# Side-chain swaps in an antibody against a CZB domain

How can an antibody grip a surface that offers few large hydrophobic side chains? This site on a CZB domain-containing protein from Pseudophaeobacter arcticus is mostly helical, with alanines and glycines set among polar and charged residues. A binder has to fit closely against the small residues while finding partners for the polar groups it removes from water. All structures and binding outcomes described here were predicted by computer, and none was measured in an experiment.

Target sequence: MDLHFIDPRRVDKWSAPIAINFLVKLFETATPEVGPEWSVRIFASQMKLSTLPGVMIMSDTVFREEISEAIRAHGAWKYRLRTAAMKNETNLPVQDICRDDKCRFGKWLADISPNERNRERVNKIKTLHGDFHKNAGQVAQTIADGNSAEALAALDGSTFNKKSKELTAALMEWKVSG

Starting antibody Fv: VH: QVQLQESGPGLVKPSETLSLTCTVSGFSVNNYGKHWVRQAPGKGLEWLGVILSEGITDYNTPFTSRLTISVDTSKNQFSLKLSSVTAADTAVYYCARYEKGGNFHWGQGTLVTVSS VL: EIVLTQSPDFQSVTPKEKVTITCRASQSVNTQLHWYQQKPDQSPKLLIKHASTLLSGIPSRFSGSGSGTDFTLTINSLEAEDAATYYCQQMKGFPLTFGQGTKLEIK

A model of the two together, with the target as the first chain:
């Protein structure tokens, strides 16, 4: 059980020394009858994520919401790029689109605290996410160059659709398995 | 391997609707740009339109009021309907799949004659 | 709409001579200009993509050049099998358009 999940709503009310002392007391009062997993999940679901010395804590609710938003945001990229191509939009932020570290999910993913249970999955998702942004950036550059018909063909090609489906499937699997 | 084959009536009466079907193999009809191009006898090539993934269409300007391109996923087919035809619509009709990099995969074409 | 105008419409050519076909676009198509060969009763065949890239399997006597609005297809030493109609086609934007065609015949 990962005991690092704390309710982020309670962190907003407390100074860092108070939050640390509360966490220490929480771990001391977790008993076999209640179970440490249950106690950590209750507090994690009630607290906003905050940084404690050497530890990042996140509730199951915040985790599932972040994954759901990532699925939605990355699923919408095909529509956004197609719309830009149909409009012949040449003022696209290609440098931001091609970088996996510029989107909300990429920043969240970089801050994930690794553990033995999720390290392989996190690395797989980082790779799929980077590949997705590379492909999206190539399409965005094609649009910015004024080659909208070629960009539309790329969006409908098997490569773009395959990369998008691979990322979405991996995110859905992670959401379910925790 | 990618294959496309046009089918439909070779003769259509004026004012009626020309209807053609393209049966595809080697790819899913839900992917790629699926195009129709025609060529009147002794004339050049004329792009009619495209249906993209998720049903997005774009039709050449002269045909926007008469042309419908659609997909039938269960049969792996896409179709052309051109309403209110005249003799000017007599042509060989090609279906094609566009893969990026300039590469159309063409059907063999089917002649449609518009005549009373 | 991007109009492509080919020149000439028709040319009768002696074998082994050099043939030049031009395609002028009404506005820039960058390098998104393709050349097709069509023989009677056949589908069009792609020869050159992106103005100058020769497709695998196409004889090296074919070449293409140009960018923007002015493009050229060249056949350096015409052979009898090159008798066909040639089309340029732009893939910059919808609607896709073709030139009106250039018919080559052998004298």
């Amino acid at each position: 059980m990962d005991l690092h999940f704390i309710d982020p709503r309670r962190v907003d009310k407390w100074s860092a020394p108070i939050a640390i002392n509360f966490l220490v007391k929480l771990f001391e009062t977790a008993t076999p009858e209640v179970g440490p997993e249950w106690s950590v999940r209750i507090f994690a679901s009630q607290m906003k994520l905050s940084t404690l010395p050497g530890v990042m804590i996140m509730s199951d609710t915040v985790f599932r919401e972040e994954i759901s938003e990532a699925i939605r945001a990355h699923g919408a990229w095909k529509y956004r790029l197609r719309t830009a191509a149909m409009k012949n939009e040449t003022n696209l932020p290609v440098q931001d689109i091609c970088r996996d570290d510029k989107c909300r999910f990429g920043k969240w993913l970089a801050d994930i605290s690794p553990n033995e249970r999720n390290r392989e999955r996190v690395n797989k998702i980082k790779t799929l996410h980077g590949d997705f942004h590379k492909n999206a950036g190539q399409v965005a550059q094609t649009i910015a160059d004024g080659n909208s018909a070629e960009a539309l063909a790329a969006l409908d090609g098997s490569t773009f659709n395959k990369k998008s489906k691979e990322l979405t499937a991996a995110l859905m699997e992670w959401k379910v398995s925790g | 391997q990618v294959q496309l084959q046009e089918s439909g009536p070779g003769l259509v009466k004026p004012s009626e609707t020309l209807s053609l079907t393209c049966t595809v193999s080697g790819f899913s009809v839900n992917n790629y740009g699926k195009h129709w191009v025609r060529q009147a006898p002794g004339k050049g090539l004329e792009w009619l339109g495209v249906i993209l993934s998720e049903g997005i269409t774009d039709y050449n300007t002269p045909f926007t009021s008469r042309l419908t391109i659609s997909v039938d996923t269960s049969k792996n087919q896409f179709s052309l309907k051109l309403s209110s035809v005249t003799a000017a619509d007599t042509a060989v009709y090609y279906c094609a799949r566009y893969e990026k990099g300039g590469n159309f995969h063409w059907g063999q074409g089917t002649l449609v004659t518009v005549s009373s | 709409e991007i109009v492509l105008t080919q020149s000439p419409d028709f040319q009768s050519v002696t074998p082994k001579e050099k043939v030049t076909i031009t395609c002028r676009a009404s506005q820039s198509v960058n390098t998104q200009l393709h050349w097709y060969q069509q023989k009677p009763d056949q589908s069009p065949k792609l020869l050159i993509k992106h103005a100058s890239t020769l497709l695998s399997g196409i004889p090296s006597r074919f070449s293409g050049s140009g960018s923007g609005t002015d493009f050229t297809l060249t056949i350096n030493s015409l052979e009898a099998e090159d008798a066909a109609t040639y089309y340029c086609q732009q893939m910059k934007g919808f609607p896709l358009t073709f030139g009106q065609g250039t018919k080559l015949e052998i004298k």

Heavy- and light-chain residues carry the prefixes H: and L:, and target residues have none. Numbering runs sequentially along each chain. In the starting model, the heavy chain met K78, R82 and the stretch from E150 to S158, while the light chain covered the region from D145 to L152. Each candidate was built on and compared with the baseline, the best design up to that point.

Candidate 1. The swap H:N31D changed a CDR-H1 asparagine that only grazed D156 and N161. Predicted affinity increased, and this became the baseline. The aspartate formed a hydrogen bond with N161, probably because a carboxylate is a stronger acceptor than a neutral amide.

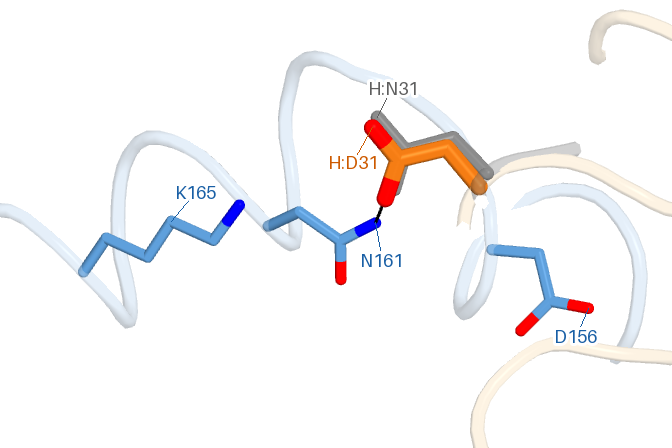
H:N31D is shown with the old side chain in gray, the new one in orange, and target residues D156, N161 and K165 in blue. Only one of the repeated predictions is pictured each time, with dashes for its possible hydrogen bonds; the description keeps to bonds found in a majority of the models.

Candidate 2. H:Y32H and L:K92L were made together. The tyrosine shared a backbone hydrogen bond with D156, while the lysine lay against G146 and bonded backbone to backbone with S148 and A149. The pair came out far behind in the prediction and was dropped. The antibody could not be placed reliably, and neither swap could be singled out as the cause.

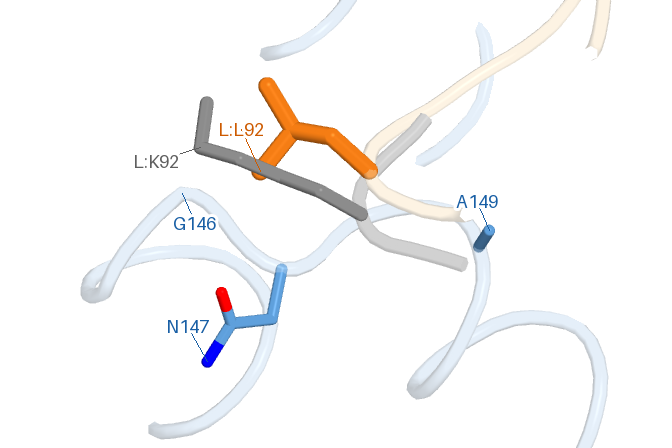
L:K92L is shown beside target residues G146, N147 and A149.

Candidate 3. H:E54D shortened a CDR-H2 glutamate that formed salt bridges with K78 and R82. Predicted affinity decreased sharply, so the glutamate stayed. No dependable model of the complex emerged. Because aspartate keeps the charge but is one methylene shorter, insufficient reach was a plausible explanation.

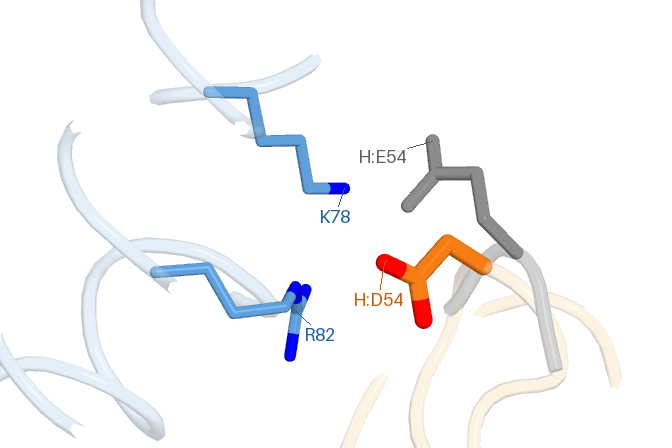
H:E54D is shown with target residues K78 and R82.

Candidate 4. L:N30D replaced a CDR-L1 asparagine that hydrogen-bonded to N147 and the backbone of D145. This candidate was expected to be a much weaker binder and was set aside. Its placement was uncertain, but aspartate lacks the amide's hydrogen-bond donor and may also have been repelled by D145.

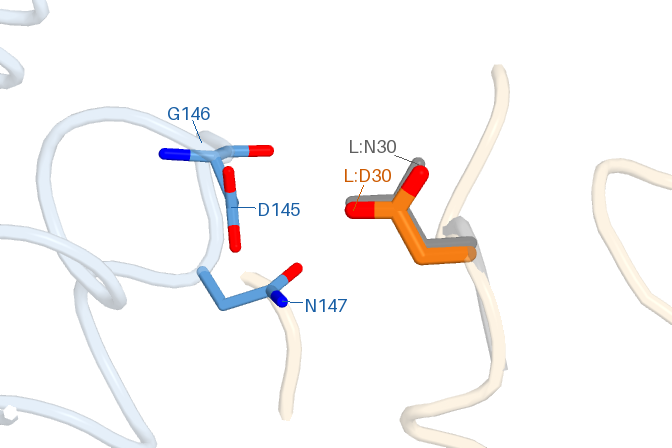
L:N30D is laid onto the earlier design's pose, near target residues D145, G146 and N147.

Candidate 5. H:Y32K put lysine in place of the CDR-H1 tyrosine whose backbone bonded to D156. It came out far behind in the prediction, leaving the baseline unchanged. There was no trustworthy pose to inspect. Lysine can make the same backbone bond, so its charge or its effect on the loop's shape may have been the difficulty.

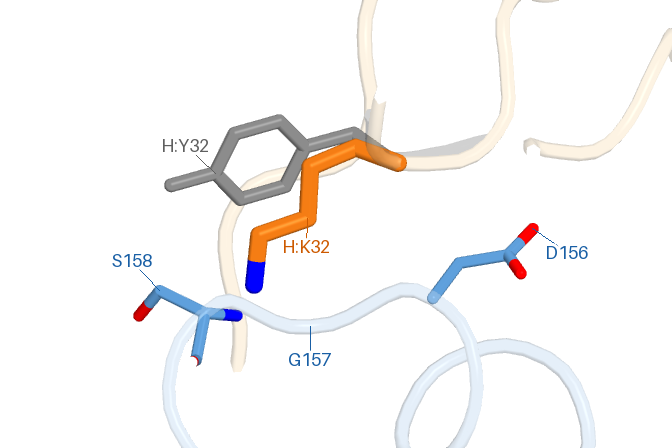
H:Y32K is laid onto the earlier design's pose, beside target residues D156, G157 and S158.

Candidate 6. H:G33S and L:G93V gave side chains to two glycines, one in CDR-H1 brushing D156 and one in CDR-L3 brushing A149. Predicted affinity increased greatly, and both swaps entered the baseline. The new contacts were faint: H:S33 approached A153 and D156, and L:V93 approached N88, G146, S148 and A149. Nearby, H:Y32 gained contact with S158 and L:K92 with N147, while H:L52 lost D156 and H:D58 lost M86. Replacing flexible glycines may have steadied the loops, though the credit could not be divided between the swaps.

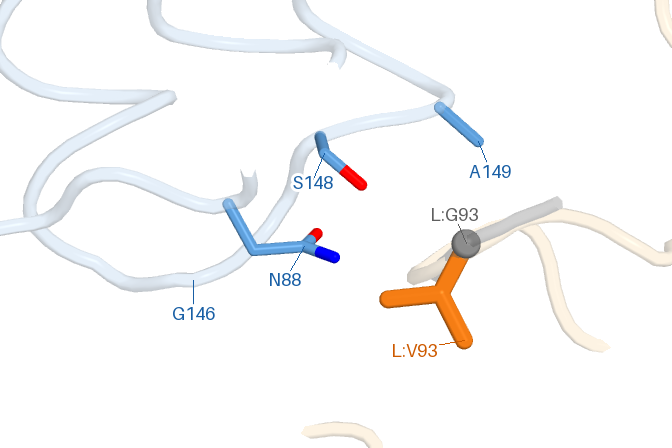
L:G93V is shown among target residues N88, G146, S148 and A149.

Candidate 7. H:K100D reversed the charge of a CDR-H3 residue that scarcely reached T159. The candidate came out ahead in the prediction and became the baseline. The aspartate rested against G157 and hydrogen-bonded to T159 and the backbone of S158, suggesting that a short acceptor suited this cluster of donors. L:Q32 and L:H50 also gained bonds to E150, and H:S33 settled against A153, although the bond from H:D31 to N161 disappeared.

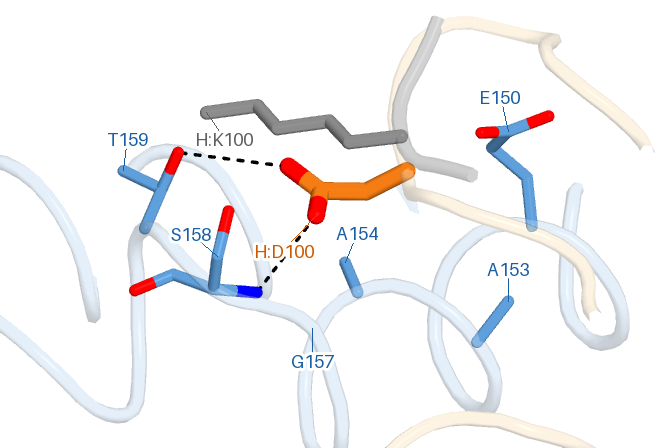
H:K100D is shown with target residues including G157, S158 and T159.

Candidate 8. H:S33F introduced an aromatic ring where serine sat against A153. A much weaker binder was predicted, and the serine was retained. The phenylalanine touched both L152 and A153, but L:Q32 lost its bond to E150. The ring probably needed more room than this position offered, disturbing the fit elsewhere.

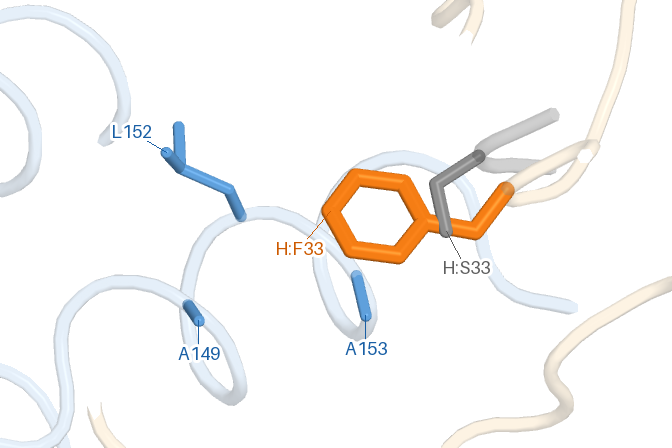
H:S33F is shown next to target residues A149, L152 and A153.

Candidate 9. L:L96F enlarged a CDR-L3 leucine that had only glancing contact with A149. Predicted affinity decreased, and the swap was discarded. The ring pressed against A149, while L:M91 lost its contact there and H:Y98 no longer lay against E150. The added bulk seemed to gain its contact at the expense of existing ones.

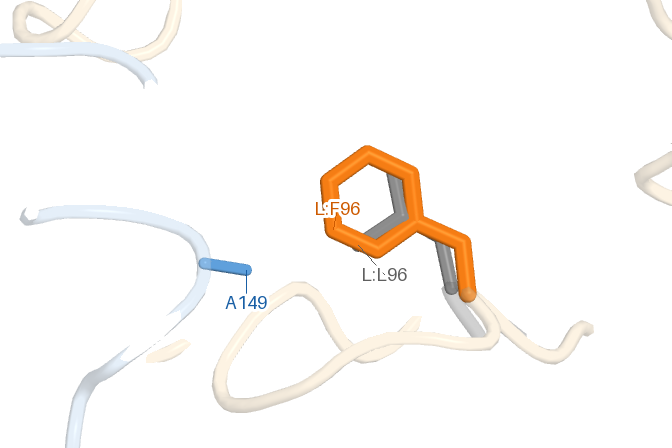
L:L96F is shown with target residue A149.

Candidate 10. L:Q32L removed the amide of a CDR-L1 glutamine that touched N147 and hydrogen-bonded to E150. The prediction was about level, so the baseline stood. Leucine touched both residues without the bond, while L:K92 gained hydrogen bonds to N147 and the backbones of D145 and G146. These may have offset the loss.

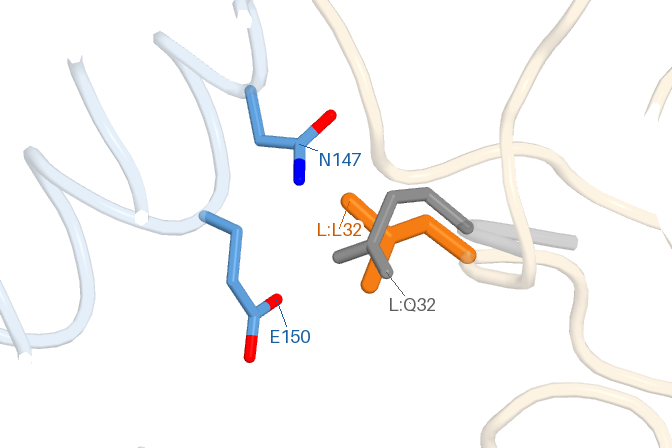
L:Q32L is shown beside target residues N147 and E150.

Candidate 11. H:Y32M replaced the tyrosine that now lay along G157 and S158 as well as bonding to the backbone of D156. Predicted affinity was essentially unchanged, and tyrosine stayed. Methionine kept the backbone bond but gave up the packing. H:F27 and H:D31 picked up contact with S158 and H:N30 bonded to N161, whereas H:E54 lost Y79 and H:D100 lost its bond to S158. The ring thus appeared dispensable, with a neutral chain tolerated where lysine had not been.

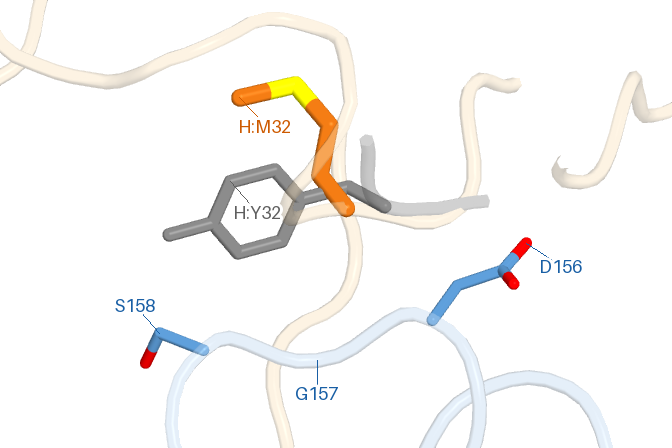
H:Y32M is shown with target residues D156, G157 and S158.

Candidate 12. H:D100Y exchanged the aspartate engaging G157, S158 and T159 for tyrosine. It came out behind in the prediction and was not kept. The ring lay against E150 and A154 instead, and L:H50 lost its bond to E150. The new packing apparently did not repay the lost hydrogen bonds, consistent with aspartate's earlier advantage over lysine.

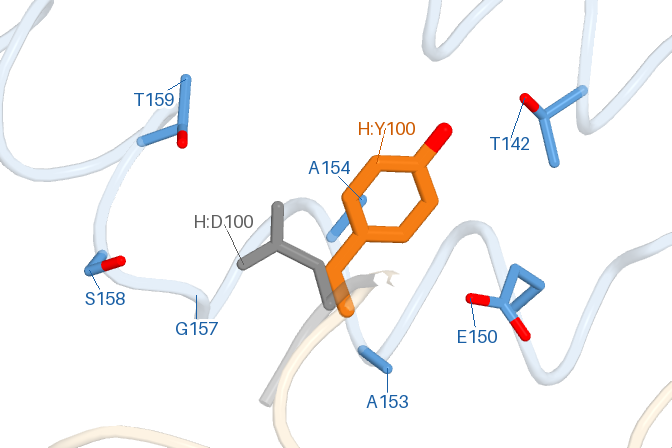
H:D100Y is shown with target residues including E150, A154, G157, S158 and T159.

Candidate 13. L:K92R altered the CDR-L3 lysine that touched G146 and N147 and made backbone bonds with S148 and A149. The candidate was expected to bind about as well as the baseline, which was retained. Arginine preserved both backbone bonds and the N147 contact, and hydrogen-bonded to the backbone of G146. This position probably contributed largely through its main chain, with either long, basic side chain fitting.

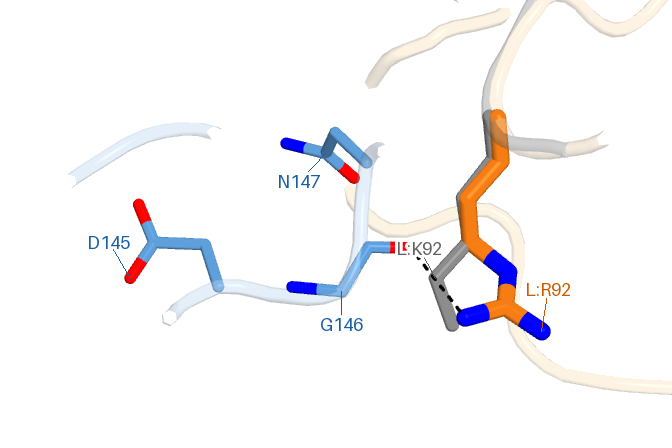
L:K92R is shown near target residues D145, G146 and N147.

Candidate 14. H:Y98F took the hydroxyl from a CDR-H3 tyrosine that bonded to E150 and rested against E150 and A153. Predicted affinity hardly moved, and the swap was not carried forward. Phenylalanine only skimmed A153, and H:D100 and L:Q32 lost their hydrogen bonds to the target. H:E99 gained contact with G157 and a bond to the backbone of S158, which may have compensated, but the contacts did not fully explain the even result.

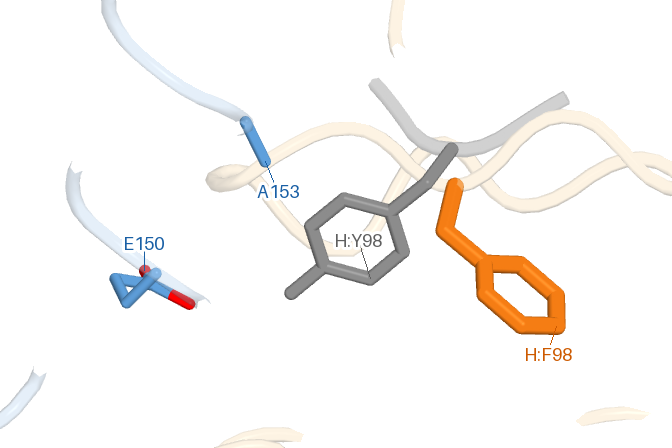
H:Y98F is shown with target residues E150 and A153.

Candidate 15. H:L52W and L:Q32Y introduced two aromatic residues. The CDR-H2 leucine had touched L152, and the glutamine had touched N147 and bonded to E150. Predicted affinity decreased steeply, and neither swap was kept. Tryptophan spread across R82, M86, L152 and D156, while tyrosine met N147 and E150 without the bond. H:S53 lost its bond to R82, H:E54 its bond to Y79, and H:S33 its contact with A153. Crowding around CDR-H2 was a plausible cause, but neither swap was tested alone.

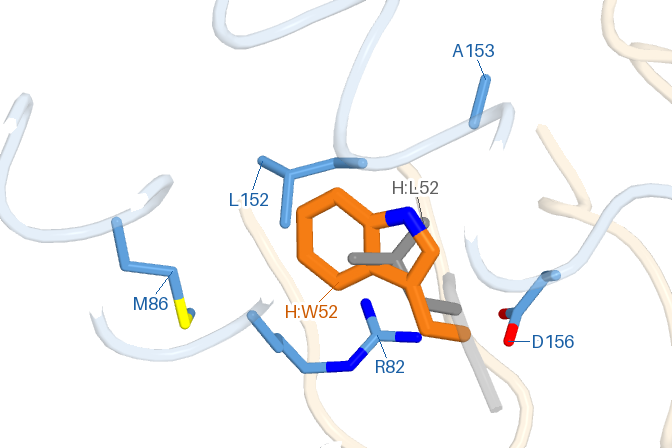
H:L52W is shown among target residues R82, M86, L152, A153 and D156.

The best design overall was candidate 7, which carried H:N31D, H:G33S, H:K100D and L:G93V. It came out far ahead of the starting antibody in the prediction, and its interface was modelled with confidence.

Final sequence: VH: QVQLQESGPGLVKPSETLSLTCTVSGFSVNDYSKHWVRQAPGKGLEWLGVILSEGITDYNTPFTSRLTISVDTSKNQFSLKLSSVTAADTAVYYCARYEDGGNFHWGQGTLVTVSS VL: EIVLTQSPDFQSVTPKEKVTITCRASQSVNTQLHWYQQKPDQSPKLLIKHASTLLSGIPSRFSGSGSGTDFTLTINSLEAEDAATYYCQQMKVFPLTFGQGTKLEIK

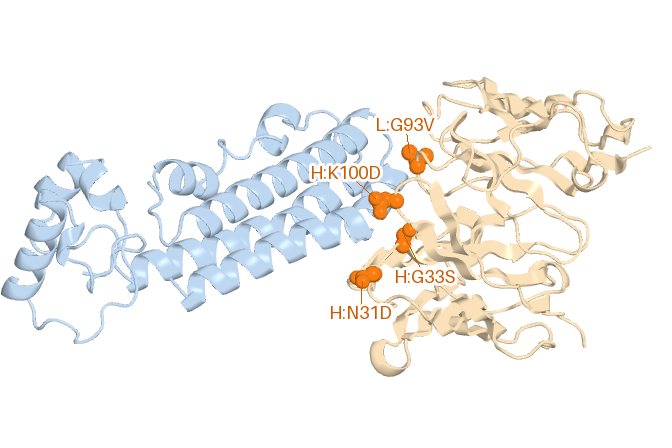
The whole final complex is shown with the target in pale blue, the binder in pale orange, and side chains that differ from the start as orange spheres.

For this target, the predictions favored polar side chains of the right length and charge. These included glutamate at H:54, which joined H:S53 in holding R82, aspartate at H:100 facing S158 and T159, and a neutral amide at L:30 beside D145. Aspartate at H:31 helped when introduced, although its bond to N161 did not persist. H:Y98, L:Q32 and L:H50 shared E150, and either of the first two could give up its hydrogen bond with little predicted change.

Backbone bonds from H:32 and L:92 also supported the modelled interface, with tyrosine or methionine suiting the former and lysine or arginine the latter. H:L52, L:M91 and L:F94 covered the small hydrophobic patch at A149 and L152, and serine at H:33 together with valine at L:93 was preferred to two glycines. The predictions argued against shortening H:54, placing lysine at H:32 or an acid at L:30, and adding aromatic bulk at H:33, H:100, L:96, or H:52 and L:32 together.